# Designing a minibinder for a DUF1971 protein

The target is a DUF1971 domain-containing protein from Alphaproteobacteria, possibly one domain of a longer chain. Its site combines strands with neighboring loops, and the 69-residue binder meets it mainly with two helices.

Target sequence: MAATLPEPVKKYAESPIFTEQTVPKKLTREHDTKPGVWGRLIVLKGELDFVIPGLPAITDRIDIHAPAIIEPTVLHYLVLDGPVTFKIEFLK

Starting binder: SNSGKITKEEARKMLEDFEKNFEKFVKEFAKEKGITTEEAREQFVEEHREDIEEAYEMYVEYIKDNVKQ

Backbone model:
């Protein structure tokens, strides 16, 4: 099933604004969110890759035009190959 | 290198921003539930306590990693 935000989820928090120089290493290695917790990765400037590992891996290039949706418990990581500014909204 | 480093003043502003966002989310919750902001704050914390604490920890860790003492 493709990852989409369920209608009733509401934003309850957000991360600091990160850049390619301040992003925590945890986000660039495989990780997930707790059950029930959705993420919405919003690029404010530049672009990055959102990767769901697998055979084959799924890679989406994210920029200011559309966010990445992070489904609860789904392993993912970010690839930052240039200047970028982004934040993550948390919803449940 | 000082790349990505922030001052103590910038760190304080980040924590202030977290608090402002928290209050914004409480007000949105109050509007959704049709209750007062004070009632919403209690219920919002009850419902989201662990998750709010985890979000706060991201700010703490950011500051630890990027503030020049």
């Amino acid at each position: 099933m493709a990852a989409t935000l369920p209608e009733p989820v509401k934003k309850y928090a957000e991360s600091p604004i990160f850049t390619e120089q301040t992003v925590p290493k945890k986000l660039t290695r495989e990780h997930d969110t707790k059950p029930g917790v959705w993420g919405r990765l919003i690029v404010l400037k530049g672009e990055l890759d959102f990767v769901i590992p697998g055979l084959p891996a799924i890679t989406d290039r994210i920029d200011i035009h559309a966010p990445a949706i992070i489904e609860p418990t789904v392993l993912h990581y970010l690839v930052l190959d240039g200047p970028v500014t982004f934040k993550i909204e948390f919803l449940k | 290198s000082n790349s990505g480093k922030i001052t103590k003043e910038e760190a304080r502003k980040m924590l202030e921003d977290f608090e402002k966002n928290f209050e914004k989310f409480v007000k949105e919750f109050a509007k959704e539930k049709g209750i007062t902001t004070e009632e919403a704050r209690e219920q919002f914390v009850e419902e989201h306590r662990e998750d709010i604490e985890e979000a706060y920890e991201m700010y703490v860790e950011y500051i630890k990693d990027n503030v020049k003492q």

None of these binders has been made or tested; all structures and outcomes are computed. Every edit is to the binder, and each variant is compared with its parent, the best design so far.

## The helices and the target's strands

Is the K8R variant's predicted binding stronger or weaker?

Result: Neither; about equal. Lysine and arginine are both positive, and neither makes steady contact with the target from this spot in helix 1. The starting design remains the parent.

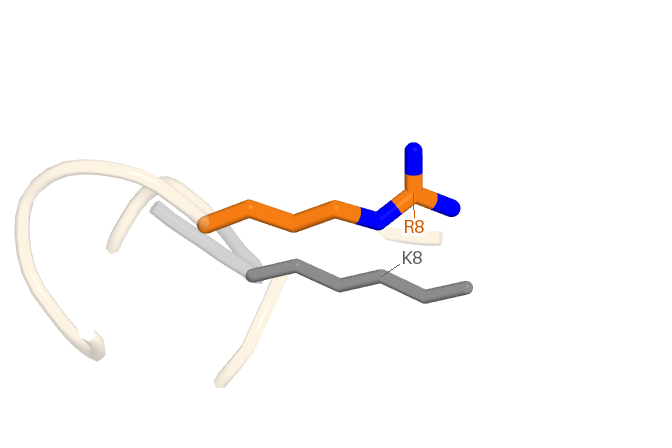
K8R, with no target residue near enough to draw; close-ups show old side chains in gray, new ones in orange and target residues in blue. Dashes in these pictures mark polar contacts in a single prediction; the description keeps to bonds found in a majority of the models.

Relative to the parent, is the A55V variant a tighter or a looser binder in the model?

Result: Tighter. In helix 2, alanine only grazes target A13, whereas valine packs against both A13 and F90. Its extra methyl groups probably fill a hydrophobic gap, outweighing the loss of a hydrogen bond between binder N21 and target E14. A55V is carried forward.

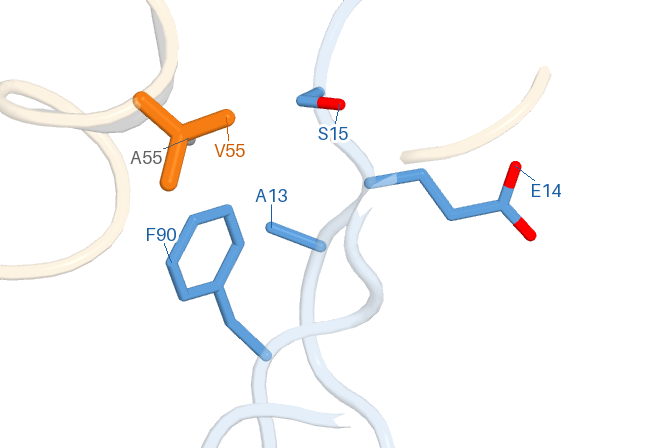
A55V beside target A13, E14, S15 and F90.

Does F25K hurt predicted binding?

Result: Yes, it does. The phenylalanine in helix 1 lies across target K11, Y12 and A13. Lysine reaches only K11, packing against it and hydrogen bonding to its backbone. Although binder K24 no longer sits close to the like-charged target K11, neither change appears to make up for the broad ring. The parent stays.

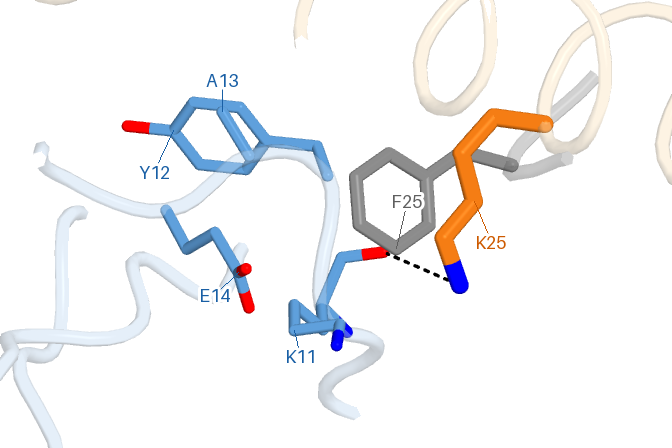
F25K beside target K11, Y12, A13 and E14.

Will F25L with N66R let the binder engage the target more strongly in the model?

Result: No, less strongly. Leucine keeps target K11 and Y12 but loses A13. Arginine, late in helix 2, rests on target T22 as asparagine did, and the backbone of binder G4 loses a hydrogen bond to target Q21. Reduced coverage at position 25 is a plausible cause, though the edits are not separated. Neither is kept.

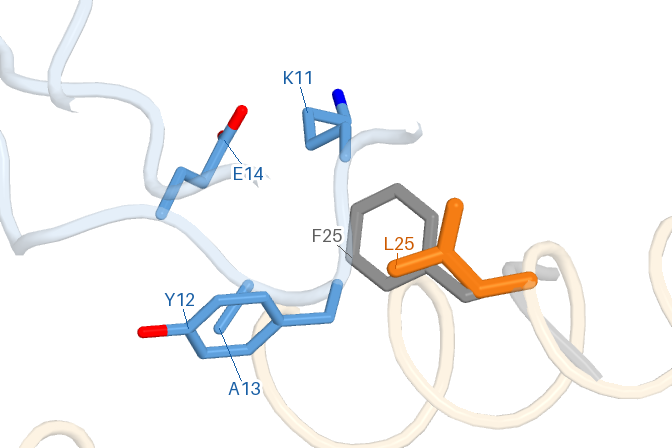
F25L beside target K11, Y12, A13 and E14.

Is the target predicted to be bound less tightly after F25R, E32A, E50Q and V55F?

Result: Yes, far less tightly. No reliable bound arrangement emerges, so the new contacts are unknown. In the parent, binder E32 packs against target K10, E50 brushes target K34, and F25 and V55 cover the strands. Adding charge at 25 or crowding 55 could each be damaging, but blame cannot be assigned. The variant is dropped.

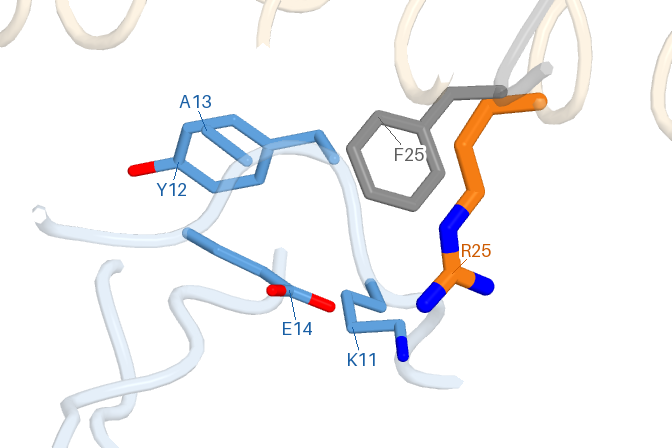
F25R near target K11, Y12, A13 and E14, with the variant laid onto the earlier design's pose.

Is predicted binding stronger or weaker with F25L, H48M, I52A and V55P?

Result: Much weaker, and the binder's placement is again uncertain. The edits replace F25, V55 and two helix 2 residues beside target Y12: H48, which also packs against target K92, and the lightly touching I52. Proline lacks the backbone NH a helix needs and may distort helix 2, though any of the edits could contribute. The parent is unchanged.

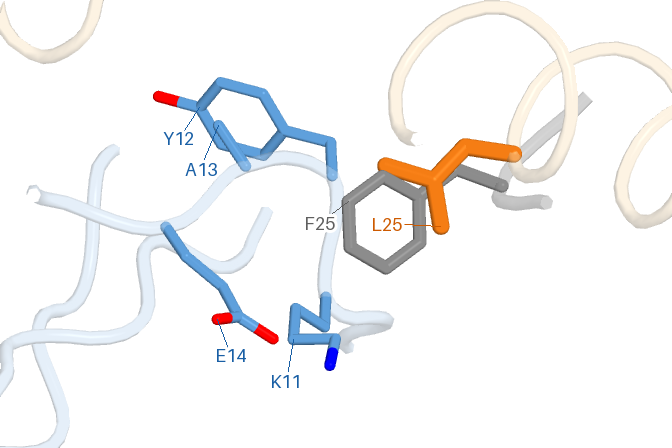
F25L with target K11, Y12, A13 and E14.

## The target's loops and the contacts beside them

Does the model make the S3N, N66H variant a tighter or a looser binder than its parent?

Result: Tighter. In the N-terminal loop, slight contact with target Q21 becomes a backbone hydrogen bond, while histidine takes over the packing on target T22. Binder M58 gains contact with target P16, and binder E54 stops packing against target K34. The pair may seat the binder better against the loops, but neither edit can be credited alone. Both are carried forward.

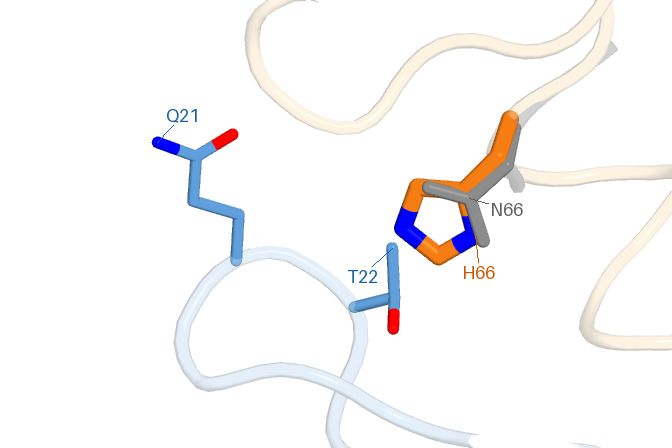
N66H beside target Q21 and T22.

Do N3F and G4D together hurt predicted binding?

Result: Yes. Both loop positions lose their backbone hydrogen bonds to target Q21, leaving only glancing contacts, and binder M58 loses target P16. Glycine permits backbone shapes that most residues disfavor, so replacing it may reshape the loop; the bulky phenylalanine could also interfere. Both edits are discarded.

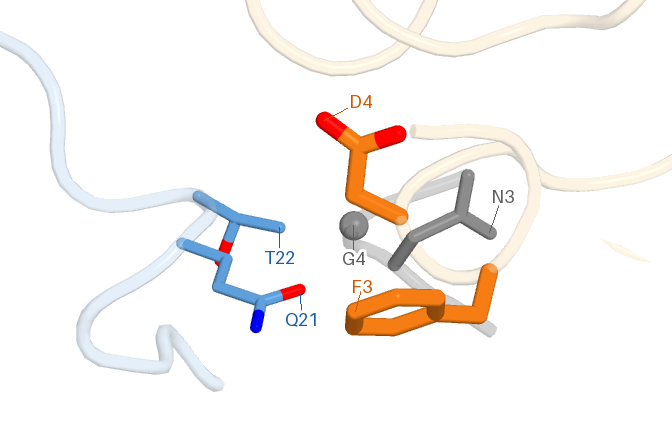
N3F and G4D beside target Q21 and T22.

Are M14I and F44L expected to let the binder engage the target more strongly?

Result: No, far less strongly. M14 in helix 1 packs against target P16, and F44 in helix 2 against target Y12; neither replacement holds a steady contact. Binder M58 also loses P16, while binder E32 gains a salt bridge to target K10. The new side chains are still hydrophobic but apparently lack the reach. The parent stands.

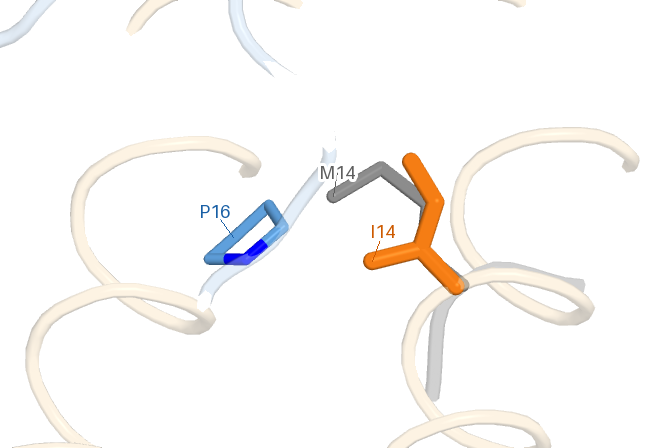
M14I beside target P16.

## Around target Y12

In the model, will the target be bound less tightly after E32D, T37V, H48Y and I52L?

Result: No, more tightly. Tyrosine keeps histidine's contacts with target Y12 and K92, and leucine lightly touches target A13 as well as Y12. The shorter D32 only grazes target K10, and binder position 37 stays off the interface. Binder D51 and E54 gain packing on target K92 and K34, respectively. The larger ring at 48 may improve the fit, but its effect is not isolated. This variant becomes the parent.

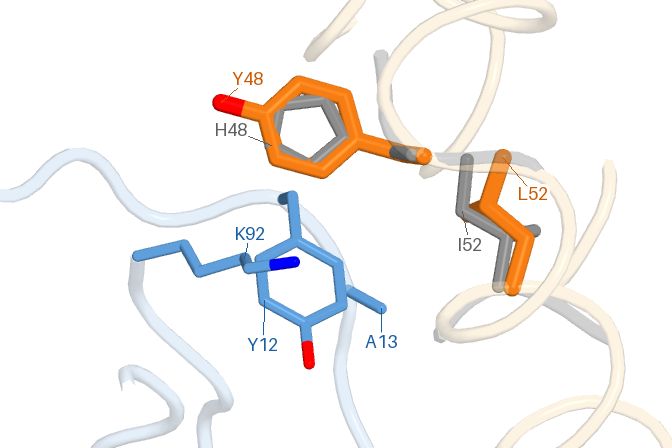
H48Y and I52L beside target Y12, A13 and K92.

## The N-terminus and the helix surfaces

Do S1N and E53R make predicted binding stronger or weaker?

Result: Neither; about equal. Neither the binder's first residue nor position 53 in helix 2 steadily contacts the target, before or after, which probably explains why a charge reversal is tolerated. The parent stays.

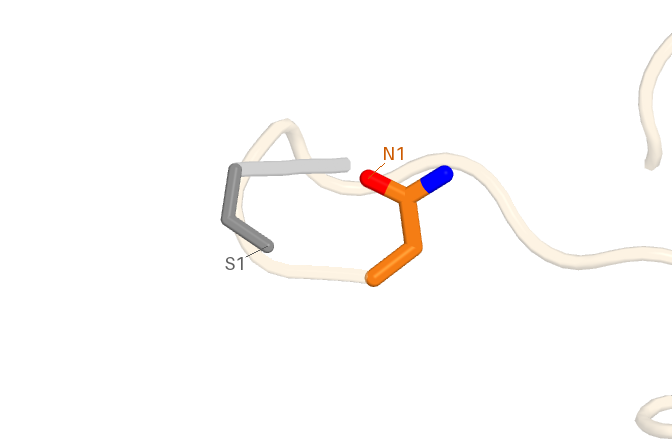
S1N, with the old binder laid onto the new pose and no target residue near enough to draw.

Compared with the parent, is the E42K variant modelled as tighter or looser?

Result: Neither; it roughly matches the parent. This helix 2 position has no lasting target contact with either a negative or a positive side chain. The edit is not kept.

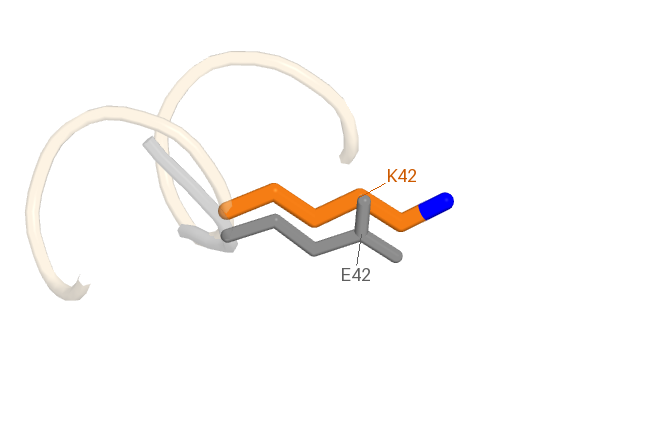
E42K, with no target residue close enough to be shown.

Does E50D hurt the binder's predicted binding?

Result: No, it is essentially unchanged. Both acids only brush target K34 from helix 2, so shortening the side chain seems to sacrifice little. The parent keeps E50.

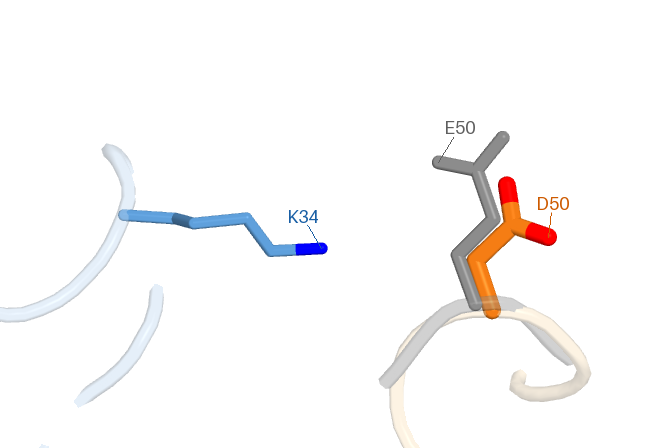
E50D beside target K34.

Will S1N with K8R give stronger engagement in the model?

Result: No, about the same. Asparagine now skims target T19 and Q21, while position 8 remains out of contact. Such a light touch from a chain end probably adds little. Neither edit is adopted.

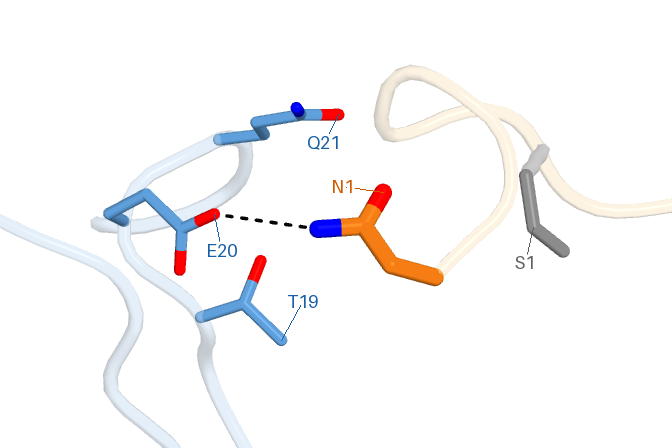
S1N near target T19, E20 and Q21, with the old binder laid onto the new pose.

Is the target expected to be held less tightly after E9A and E54D?

Result: No, about as tightly. Position 9 in helix 1 has no steady contact either way. In helix 2, aspartate gives up glutamate's packing on target K34 but preserves the salt bridge, suggesting that charge matters more than length here. The parent is retained.

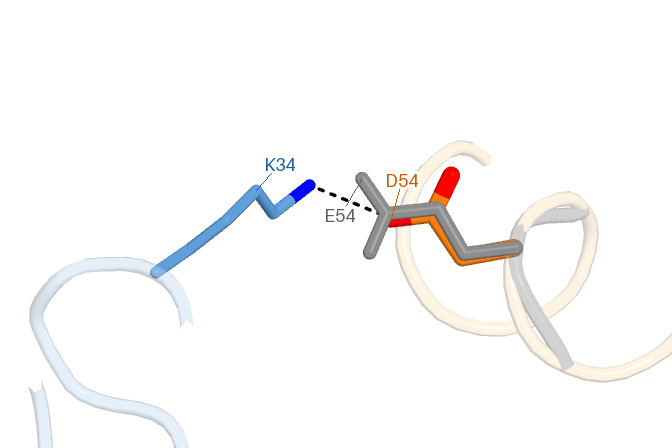
E54D beside target K34.

Is the K20G variant's computed binding stronger or weaker?

Result: Neither; about equal. Position 20 in helix 1 stays clear of the target. Glycine tends to destabilize helices, but no binding penalty shows here. The parent keeps K20.

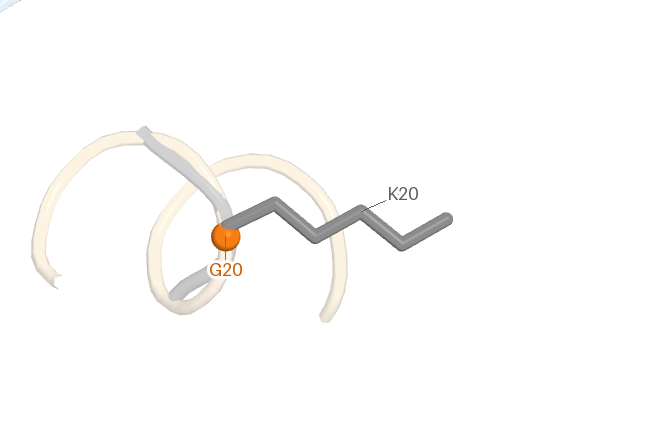
K20G, with no target residue within drawing range.

## The binder's aromatic side chains

With N3G, F25L, Y48L and H66N, is the binder predicted to be tighter or looser than its parent?

Result: Looser. In this parent, binder F25 spans target K11 through E14; leucine covers only K11 and Y12. Positions 3, 48 and 66 keep their target partners, but binder M58 loses target P16. The shrunken contact at 25 fits the earlier variants, although the other edits may share the cost. None is kept.

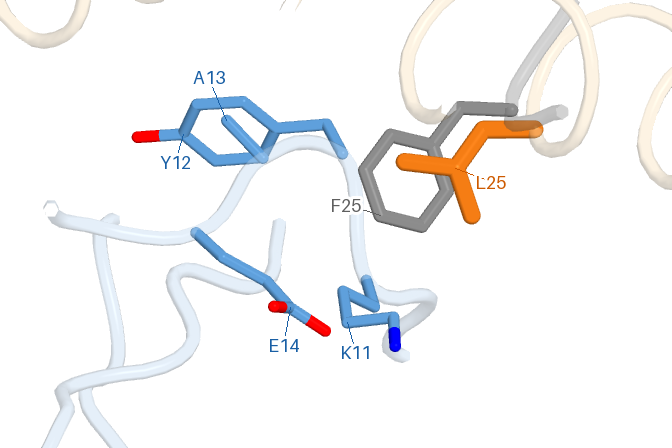
F25L beside target K11, Y12, A13 and E14.

Do F25M, F44Y, Y48M and Y59M hurt predicted binding?

Result: Yes. M25 only skims target K11 and Y12, and Y44 only skims Y12, while M48 keeps its partners. In helix 2, M59 retains target P16 but loses tyrosine's packing on S15 and its hydrogen bonding to the target backbone at E14 and S15. Binder N21 and Y62 gain hydrogen bonds to the target backbone, and binder E50 a salt bridge to target K34, yet these apparently cannot offset the losses. The parent stands.

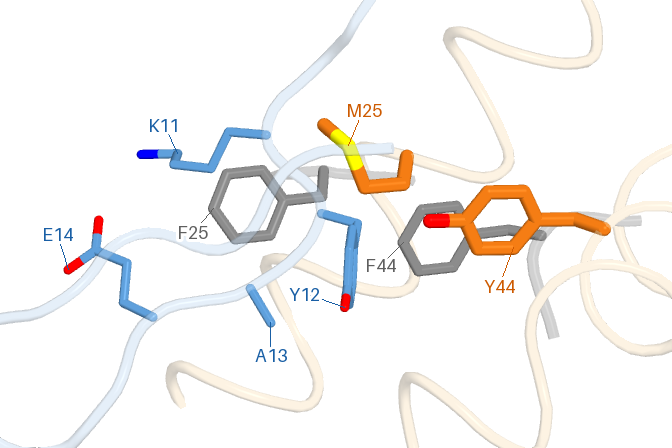
F25M and F44Y beside target K11, Y12, A13 and E14.

Will D32L, E54D, Y62F and H66L strengthen the modelled engagement?

Result: No, they weaken it greatly. The edited positions look well placed: L32 packs against target K10, D54 still pairs with K34, and L66 rests on T22. F62 keeps target P16, F18 and T22 and adds P24. Elsewhere, binder G4 loses its hydrogen bond to target Q21, M14 its packing on P16, and D51 its salt bridge to K34. These losses may explain the drop, but the contacts do not reveal which edit causes them. The variant is dropped.

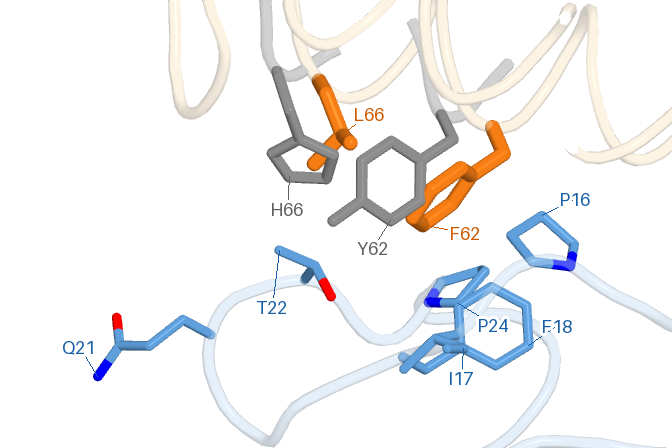
Y62F and H66L beside target P16, I17, F18, Q21, T22 and P24.

## What the target wants

The best design carries S3N, E32D, T37V, H48Y, I52L, A55V and N66H. It is predicted to bind far better than the starting design, with a confidently modelled interface.

Final binder: SNNGKITKEEARKMLEDFEKNFEKFVKEFAKDKGITVEEAREQFVEEYREDLEEVYEMYVEYIKDHVKQ

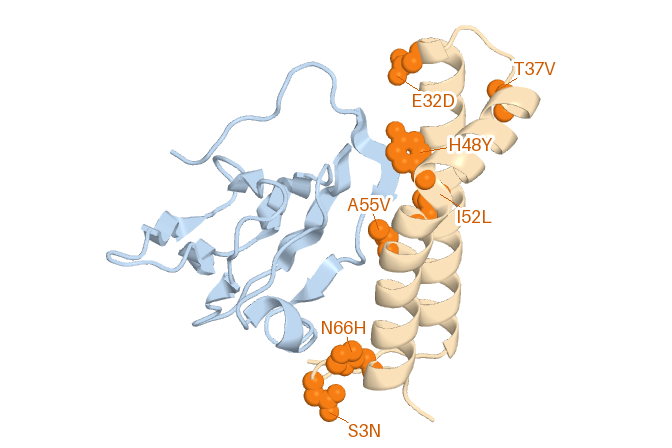
The final complex, with the target in pale blue, the binder in pale orange and side chains that differ from the start as orange spheres.

Along the target's strands, the predictions favor broad aromatic coverage: binder F25 across target K11 to E14, and binder F44 and Y48 against target Y12. Position 55 suits a compact hydrophobic residue, with valine against target A13 and F90 the only gain traced to a single edit.

Around target P16, the favored design uses the long methionines at binder positions 14 and 58, with Y59 hydrogen bonding to the target backbone and Y62 covering target P16, F18 and T22. Binder G4 offers its backbone to target Q21, and H66 rests on T22. Acids at binder 51 and 54 complement target K34, with D51 also pairing with K92.

The predictions argue against replacing F25, shortening the hydrophobic side chains at 14 and 44 together, or disturbing the loop at 3 and 4. Proline and phenylalanine at 55 are suspect, though each appears only alongside other edits. New polar contacts do not reliably repay lost packing, and the edits tried away from the interface, without accompanying changes at it, leave predicted binding about the same.